A binder for this site on a bacterial probable Fe(2+)-trafficking protein has to satisfy two kinds of chemistry at once. Leucine, isoleucine and tryptophan side chains offer nonpolar surface, but they lie among lysines, an arginine, acidic groups and exposed loop backbone. Covering the greasy parts risks cutting the polar ones off from water without giving them a new partner.

Target sequence: MARMVHCVKLGREAEGLEKPPLKGEVGKRIFENVSKDAWRMWLEHSKMLINEYRLDLISEAGQRIWMTELDKYFFSGGTEAAQPPPDYVAPKDKQE

The starting binder is an antibody Fv: VH: QVQLVQSGAEVKKTGSSVKVSCKASGYTSTDYYMHWVRQAPGQALEWMGHFDLEDGSIKYNDKFKGRVTLTVDRSMSTAYMELSSLRSEDTAMYYCKTEGFFSNYWGQGTMVTVSS VL: DIVMTQSPDSLAVSLGERATINCKSSQSLFSSDYGLNFLTWYQQKPGQPPKLLIYWAEFRASGVPDRFSGSGSGTDFTLTISSLQAEDVAVYYCQNSLTGRLTFGQGTKVEIK

Folding the sequences together gives this model.
């Protein structure tokens, strides 16, 4: 029997996760407010971030960025934008 | 960066016990499980059990039949693995390792040699 | 327990050639809650602990050369070394990371032919 949550990303009632996907308060917040489908959308999005920023999620810096982007993805209404990784270089503008 | 530093090599007699320590430094809030894994010379890796650092629960590999005891001293950021009633086949390299969504770090290993 | 089976047990590959290691799990390592395959690859050289190469089946750990890649899903996974180097001589292990009971493949020894 599926557990239902009001999903903050989808803006509607949707099937929730069976358990918190992460330990601690952030995992609890996701468990209570994010649907299974929205969590999967985030994970697909985060794969793009990992590749773009060359994040190592085992490192503290990589984890901090990933967690900041997660917060923006689901809860950005009250959160300041995350800073780019320390080694991030903005793409050069090819246009004049 | 997390580092796991284990206690030094041990030489033990059959029937005795050994207690290996694993001190964590550079801790992050995402290090949730401390596992213990051993490797006999020339053999594959074998899981012994884990301590959940968030809720304190413990799980053991039944192969060891209660010979393994896992503890954690949070004030010293140190995990311990005690193996009792040692046998010659317990001669192995013993590793602590973290495992979690964001954590996968190995200690340097502690060689335990058991002889009669 | 999830049984992890690697193939082959040993592999001899010429320098600069491709090495391919397969890992099969007795149960799916895909988690629908996470959208990830909880499969980890390690490299181990004599006298050293395992070194993390690939986590979640496809993500390369920091400091791991681009010639290492992971692929696969569910129960079938592959570690590929696109152009074998001398320093890649080691034993490689896959690990189930889905359950709290870690299980490992038996290892694959990679040698230079």
């Amino acid at each position: 029997m599926a557990r239902m949550v009001h999903c903050v990303k989808l803006g509607r009632e949707a099937e929730g996760l069976e358990k918190p996907p992460l330990k601690g308060e952030v995992g609890k917040r996701i468990f209570e407010n994010v649907s299974k489908d929205a969590w999967r959308m985030w994970l697909e999005h985060s794969k793009m971030l990992i590749n773009e920023y060359r994040l190592d999620l085992i490192s503290e810096a990589g984890q901090r960025i990933w967690m900041t982007e997660l917060d923006k993805y689901f809860f950005s209404g009250g959160t300041e934008a995350a800073q780019p990784p320390p080694d991030y270089v903005a793409p050069k503008d090819k246009q004049e | 960066q997390v580092q796991l530093v284990q206690s030094g090599a041990e030489v033990k007699k059959t029937g005795s016990s050994v207690k290996v320590s694993c001190k964590a430094s550079g801790y992050t809030s995402t290090d949730y499980y401390m596992h213990w894994v051993r490797q006999a010379p020339g053999q594959a890796l074998e899981w012994m059990g884990h301590f959940d650092l968030e809720d304190g629960s413990i799980k053991y590999n039944d192969k060891f039949k209660g010979r393994v005891t896992l503890t954690v001293d949070r004030s010293m950021s140190t995990a311990y693995m005690e193996l009792s009633s040692l046998r010659s086949e317990d001669t192995a390299m013993y590793y602590c390792k973290t495992e979690g969504f964001f954590s996968n770090y190995w200690g340097q290993g502690t060689m335990v040699t058991v002889s009669s | 327990d999830i049984v992890m089976t690697q193939s082959p047990d040993s592999l001899a590959v010429s320098l600069g050639e491709r090495a391919t290691i397969n890992c099969k799990s007795s149960q799916s390592l895909f988690s629908s809650d996470y959208g990830l395959n909880f499969l980890t690859w390690y490299q181990q050289k004599p006298g050293q602990p395992p070194k993390l190469l690939i986590y979640w089946a496809e993500f390369r750990a920091s400091g791991v050369p681009d010639r290492f890649s992971g692929s696969g899903s569910g129960t079938d996974f592959t570690l590929t070394i696109s152009s074998l180097q001398a320093e890649d001589v080691a034993v490689y292990y896959c690990q189930n990371s889905l359950t709290g009971r870690l299980t490992f493949g038996q290892g694959t020894k990679v040698e230079i032919k």

The prefixes H: and L: mark the binder's heavy and light chains, and residues without a prefix belong to the target. Numbering runs sequentially along each chain and follows no antibody convention. All structures and binding outcomes here are computational predictions, and none has been measured.

## Trial 1: CDR-H3 and CDR-L1

The edits are H:Phe102Leu/L:Tyr34Asp. In the starting design, H:Phe102 lies against Leu22, Leu57, Gln63, Trp66 and Met67, while L:Tyr34 rests on Pro21 and hydrogen-bonds to its backbone.

The pair is predicted to strengthen binding and becomes the running best. H:Leu102 keeps Leu57, Gln63 and Trp66, along with a backbone hydrogen bond to Gln63. L:Asp34 now hydrogen-bonds to Trp39 and touches Leu43. A carboxylate is a good acceptor for an indole NH, and leucine may fit its nonpolar patch more easily, but their contributions cannot be separated.

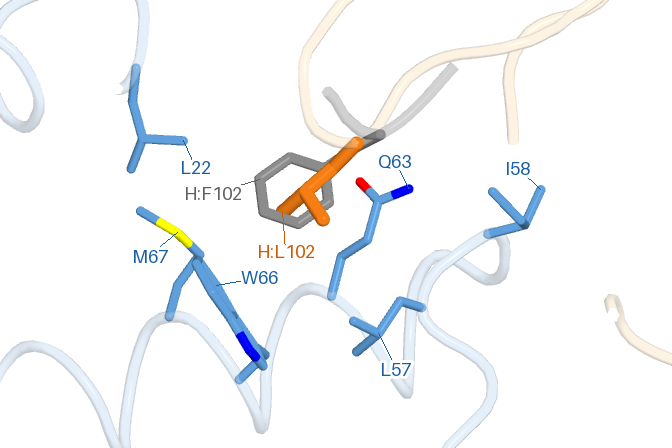
H:Phe102Leu beside Leu22, Leu57, Ile58, Gln63, Trp66 and Met67, with the old side chain gray, the new one orange and target residues blue. The close-ups each come from a single predicted structure, whose polar contacts are dashed; the text follows the consensus of the predictions, so the two can differ.

## Trial 2: position 30 of the light chain

L:Phe30Leu replaces a CDR-L1 ring that only grazes Arg40.

The modelled interface improves, and the edit is carried forward. L:Leu30 has no persistent contact of its own. Farther away, H:Ser29 gains a backbone hydrogen bond with Lys23 and H:Tyr32 meets Pro21, while H:Glu54 loses its bond to Gly24. The benefit may be indirect, through a shift in how the antibody sits.

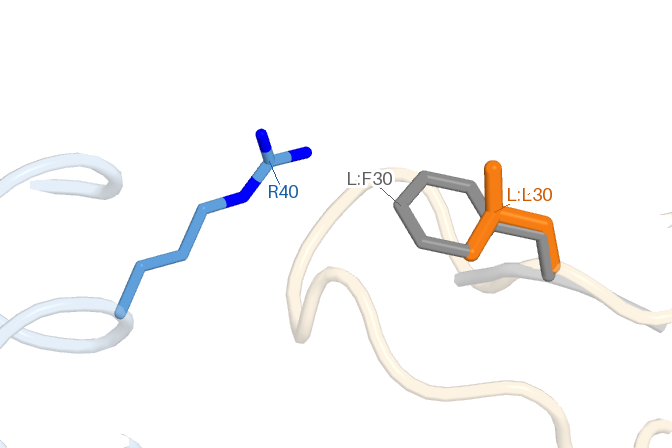
L:Phe30Leu near Arg40.

## Trial 3: position 102 of the heavy chain

H:Leu102Tyr changes the side chain that nestles against Leu57, Gln63 and Trp66.

This edit is predicted to destabilize the complex severely and is discarded. H:Tyr102 keeps Gln63 but loses Leu57 and Trp66, and the hydrogen bond from H:Thr30 to Gln63 also disappears. Phenylalanine reached both nonpolar residues, so an aromatic ring can fit here. The likelier problem is the hydroxyl, which adds length and polarity in a greasy spot.

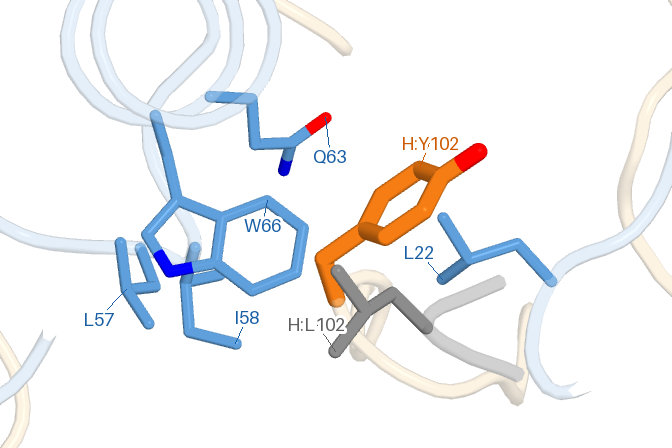
H:Leu102Tyr among Leu22, Leu57, Ile58, Gln63 and Trp66.

## Trial 4: serines in CDR-H1 and CDR-L1

In H:Ser29Trp/L:Ser32Glu, the heavy-chain serine touches Lys23 and shares a backbone hydrogen bond with it. The light-chain serine hydrogen-bonds to Lys36 and, through its backbone, to Arg40.

Predicted binding weakens, so both serines stay. H:Trp29 finds no lasting partner. L:Glu32 keeps the Arg40 bond but loses Lys36 and brings its negative charge close to Glu18. That repulsion could contribute, as could the lost heavy-chain contacts.

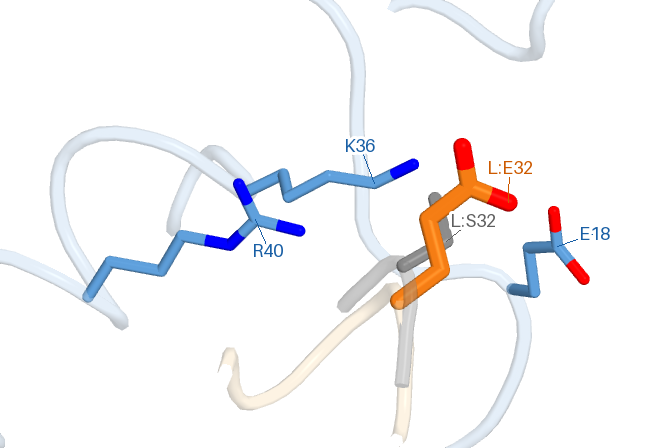
L:Ser32Glu with Glu18, Lys36 and Arg40.

## Trial 5: neighbors in CDR-L2

Next comes L:Glu58Asp/L:Phe59Met. In the running best, L:Glu58 only brushes Lys47, and L:Phe59 lies across Lys47 and Ile50.

The modelled interface improves greatly, and both edits are kept. L:Asp58 still makes little contact and L:Met59 covers the same residues as before, but L:Trp56 now reaches Lys47. Heavy-chain contacts around Pro21, Lys23 and Gly24 also rearrange. Flexible methionine may follow the helix surface better than a rigid ring, though the contacts do not fully explain so large a gain.

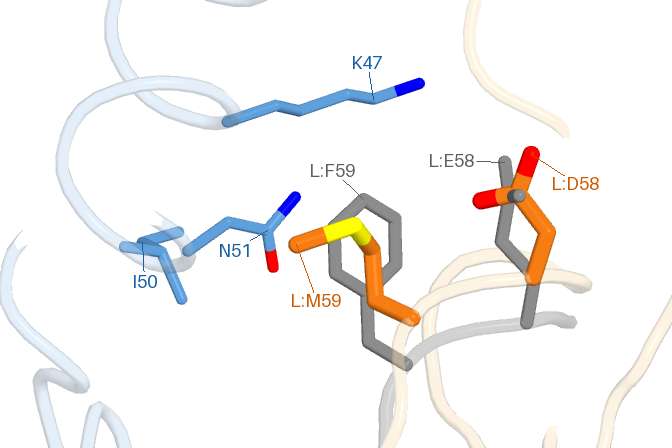
L:Phe59Met and L:Glu58Asp beside Lys47, Ile50 and Asn51.

## Trial 6: a glycine in CDR-H3

H:Gly100Ser adds a small side chain where there is no regular contact with the target.

Predicted binding is essentially unchanged, and the running best keeps glycine. The serine makes no lasting contact either, so the loop appears to tolerate it without benefiting.

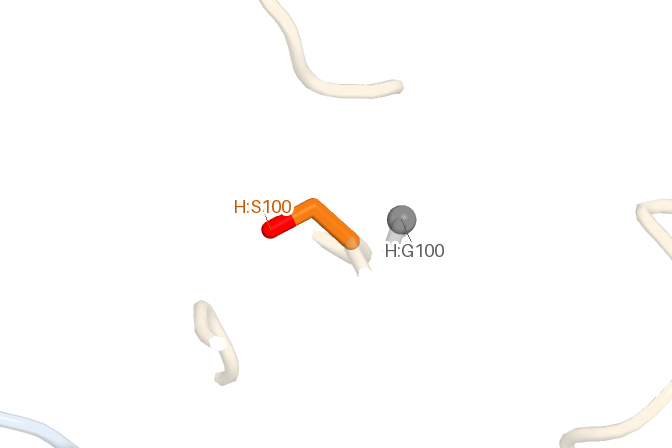
H:Gly100Ser, with no target residue close enough to be drawn.

## Trial 7: CDR-L1 and the light framework

The edits are L:Asp33Tyr/L:Tyr55Thr. L:Asp33 forms a salt bridge with Lys36, touches Leu17 and Glu18, and hydrogen-bonds to the backbone of Glu18 and Lys19, while its own backbone bonds to Arg40. L:Tyr55 leans on Leu57.

The pair is predicted to weaken binding drastically and is dropped. No reliable bound arrangement emerges, so new contacts cannot be described. Tyrosine cannot form the salt bridge and threonine may be too short to cover Leu57, so either edit could be responsible.

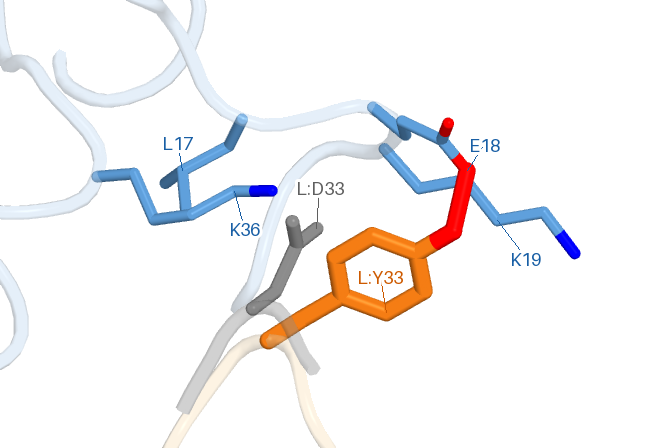
L:Asp33Tyr with Leu17, Glu18, Lys19 and Lys36.

## Trial 8: CDR-H3 and CDR-L1

H:Phe101Glu/L:Asp33Asn changes a ring set against Leu22, Leu43 and Trp66, together with the aspartate that pairs with Lys36.

The modelled interface deteriorates, and the running best stands. H:Glu101 keeps Leu22 and hydrogen-bonds to the Lys23 backbone, but loses Leu43 and Trp66. L:Asn33 preserves the bonds to the Glu18 and Lys19 backbone, yet loses the salt bridge and the Arg40 bond. New hydrogen bonds, including one from L:Ser32 to Glu18, apparently do not make up for these losses.

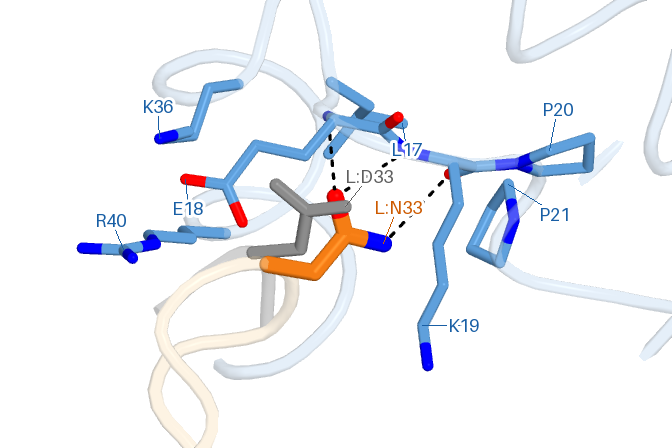
L:Asp33Asn among Leu17, Glu18, Lys19, Pro21, Lys36 and Arg40.

## Trial 9: on either side of Leu43

In H:Phe101Lys/L:Asp34Asn, both original residues touch Leu43. The phenylalanine also meets Leu22 and Trp66, and the aspartate hydrogen-bonds to Trp39.

A large loss of binding is predicted, and neither edit is retained. The complex cannot be modelled with confidence. Lysine would bring a charge into a nonpolar patch and asparagine is generally a weaker acceptor than aspartate, but both explanations are conjecture.

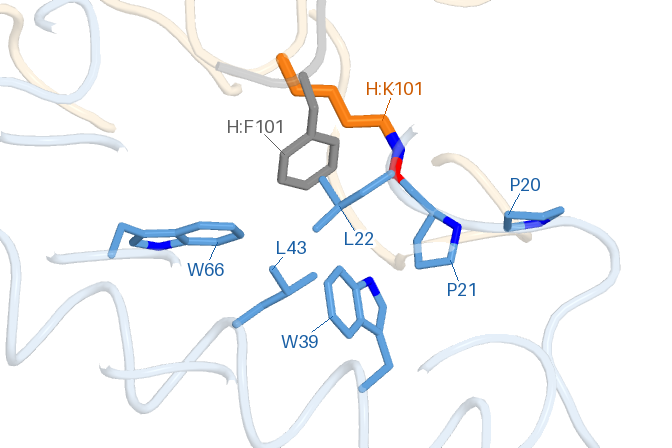
H:Phe101Lys near Pro21, Leu22, Trp39, Leu43 and Trp66.

## Trial 10: aspartates on both chains

H:Asp31Trp/L:Asp34Thr replaces a CDR-H1 residue resting against Lys23 and the CDR-L1 partner of Trp39 and Leu43.

The edits are predicted to destabilize the complex greatly and are set aside. Again there is no dependable model of the bound state. Tryptophan may crowd the Lys23 loop, or threonine may fail to reach Trp39.

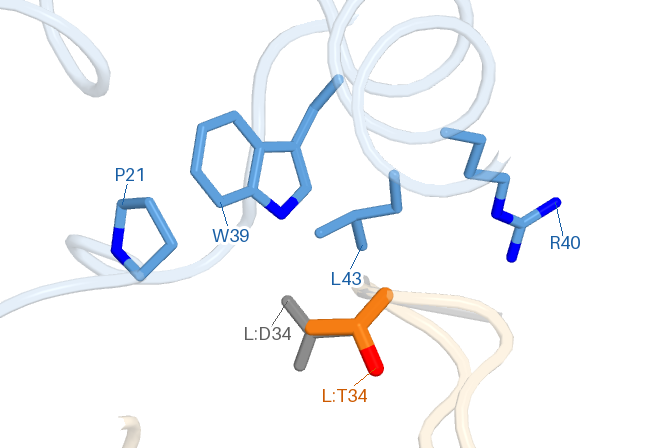
L:Asp34Thr beside Pro21, Trp39, Arg40 and Leu43.

## Trial 11: around Lys23

The edits are H:Tyr33His/H:Glu54Ser. Both original residues touch Lys23, the tyrosine with a hydrogen bond and the glutamate with a salt bridge. H:Glu54 also bonds to the Gly24 backbone.

The prediction hardly moves, and the running best is retained. H:His33 has no stable contact, and H:Ser54 merely touches Lys23. The lost bonds seem to be worth little, perhaps because water readily replaces them or because H:Asp52 can also pair with this lysine.

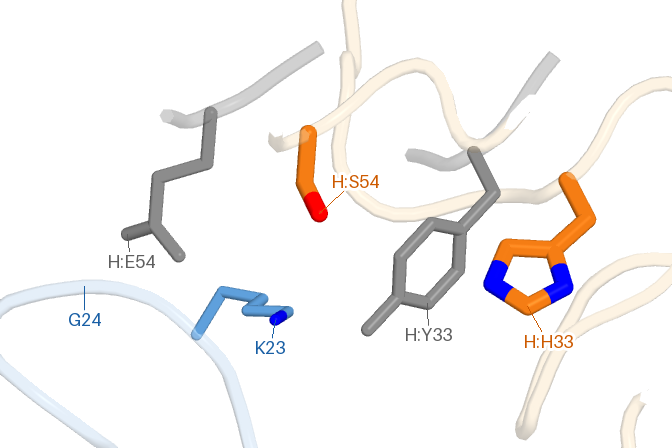
H:Glu54Ser and H:Tyr33His with Lys23 and Gly24.

## Trial 12: leucines in CDR-H1 and CDR-L1

H:Tyr27Leu/L:Asp33Leu exchanges a tyrosine lying against Glu60 and the aspartate that links Lys36 to the Glu18 and Lys19 backbone.

The modelled interface deteriorates sharply, so the pair is rejected. H:Leu27 loses touch with the target. L:Leu33 contacts Leu17, Glu18, Lys19 and Pro21, but its hydrogen bonds and salt bridge are gone. It probably covers polar groups without satisfying them, although the heavy-chain edit may share the blame.

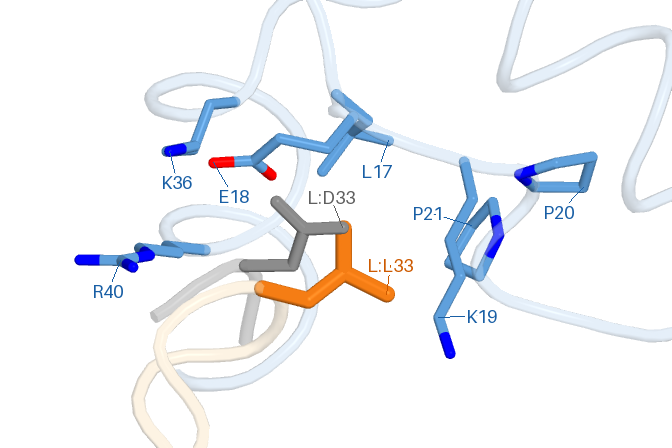
L:Asp33Leu among Leu17, Glu18, Lys19, Pro21, Lys36 and Arg40.

## Trial 13: position 55 of the light chain

L:Tyr55Glu alters only the framework residue that covers Leu57.

Binding is predicted to weaken greatly, and tyrosine stays. L:Glu55 makes no sustained contact, and both L:Trp56 and L:Met59 lose their hold on Lys47. The ring thus seems to support the neighboring loop as well as covering Leu57, which would also fit the outcome with threonine in trial 7.

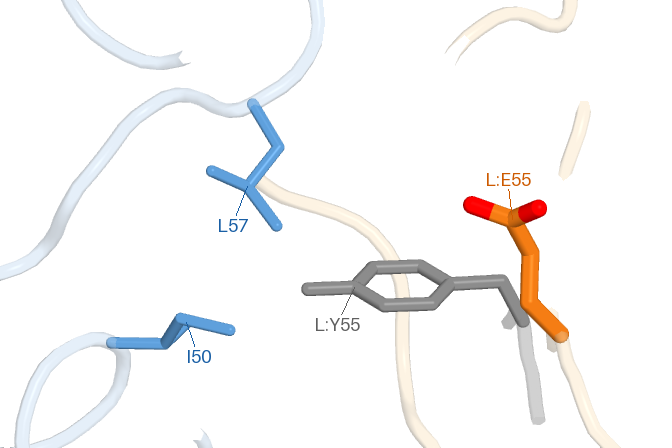
L:Tyr55Glu near Ile50 and Leu57.

## Trial 14: the end of CDR-H3

In H:Asn104Thr/H:Tyr105Leu, the asparagine has no regular target partner, while the tyrosine lies against Ile58 and hydrogen-bonds to its backbone.

The pair is predicted to stabilize the complex and joins the running best. Neither new residue makes a persistent contact. Instead, H:Ser103 gains a hydrogen bond to Gln63 as H:Leu102 loses its own, and H:Tyr32 bonds to the Pro21 backbone while H:Tyr33 stops resting on Lys23. The loop may settle more favorably, but the direct contacts do not account for the gain.

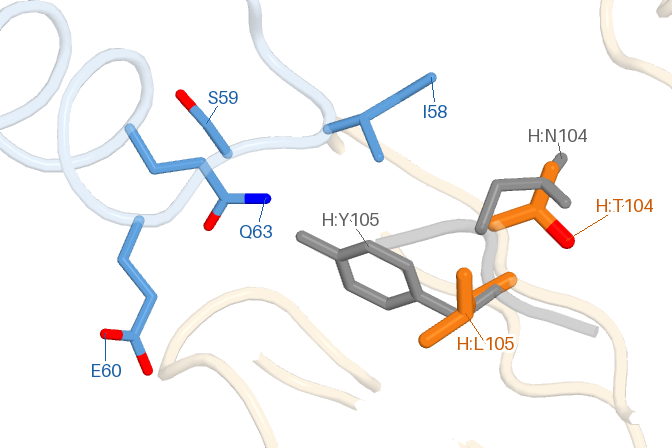
H:Tyr105Leu and H:Asn104Thr near Ile58, Ser59, Glu60 and Gln63.

## Trial 15: CDR-H1 and CDR-L2

The edits are H:Asp31Ser/L:Trp56Tyr. In the running best, H:Asp31 has no lasting target contact, and L:Trp56 lies against Lys47.

The modelled interface deteriorates badly, and both edits are discarded. Neither new side chain engages the target, and several other contacts vanish, including the bond from L:Asp34 to Trp39. The broad indole may cover the lysine's hydrocarbon stem better than tyrosine can, though an indirect effect of the serine remains possible.

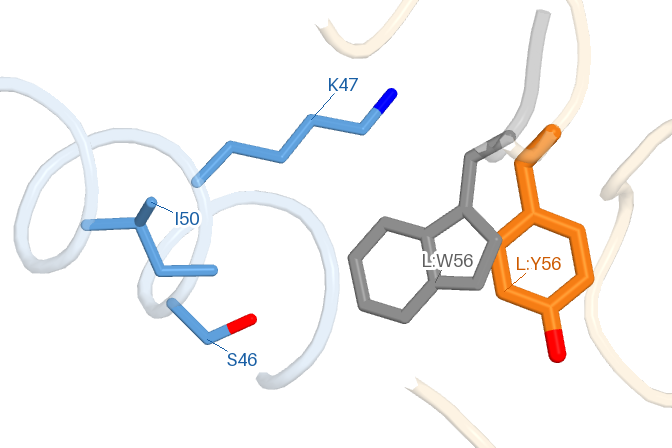
L:Trp56Tyr beside Ser46, Lys47 and Ile50.

## The resulting design

The overall best comes from trial 14 and carries H:Phe102Leu/H:Asn104Thr/H:Tyr105Leu and L:Phe30Leu/L:Tyr34Asp/L:Glu58Asp/L:Phe59Met. It is predicted to bind far more strongly than the starting design, and its interface is modelled with confidence.

Final sequence: VH: QVQLVQSGAEVKKTGSSVKVSCKASGYTSTDYYMHWVRQAPGQALEWMGHFDLEDGSIKYNDKFKGRVTLTVDRSMSTAYMELSSLRSEDTAMYYCKTEGFLSTLWGQGTMVTVSS VL: DIVMTQSPDSLAVSLGERATINCKSSQSLLSSDDGLNFLTWYQQKPGQPPKLLIYWADMRASGVPDRFSGSGSGTDFTLTISSLQAEDVAVYYCQNSLTGRLTFGQGTKVEIK

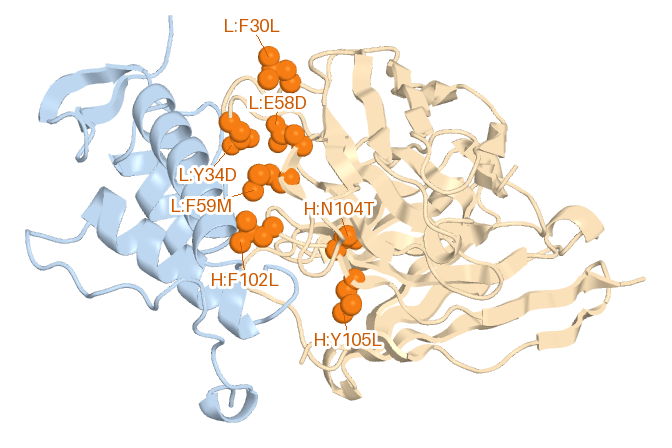
The whole final complex, with the target pale blue, the binder pale orange and the side chains that differ from the start as orange spheres.

## What this target wants

The predictions favor nonpolar side chains over the greasy patch: H:Phe101 against Leu22, Trp39, Leu43 and Trp66, and H:Leu102 against Leu57, Gln63 and Trp66. They also favor the aromatic L:Tyr55 on Leu57, L:Trp56 on Lys47, and flexible L:Met59 across Lys47 and Ile50.

At the polar sites they favor short acids: L:Asp33 for Lys36 and the nearby loop backbone, L:Asp34 for Trp39, and L:Asp58, which forms a salt bridge with Lys47 in the final model. Small hydroxyl residues at H:28, H:30 and H:103 hydrogen-bond to Gln63. H:Asp52 and H:Glu54 pair with Lys23, although the glutamate appears replaceable.

The clearest changes to avoid, each tested alone, are tyrosine at H:102 and glutamate at L:55. Paired edits also argue, less directly, against a charge at H:101, an acid at L:32 beside Glu18, a smaller ring at L:56, and removing the carboxylate at L:33 or L:34.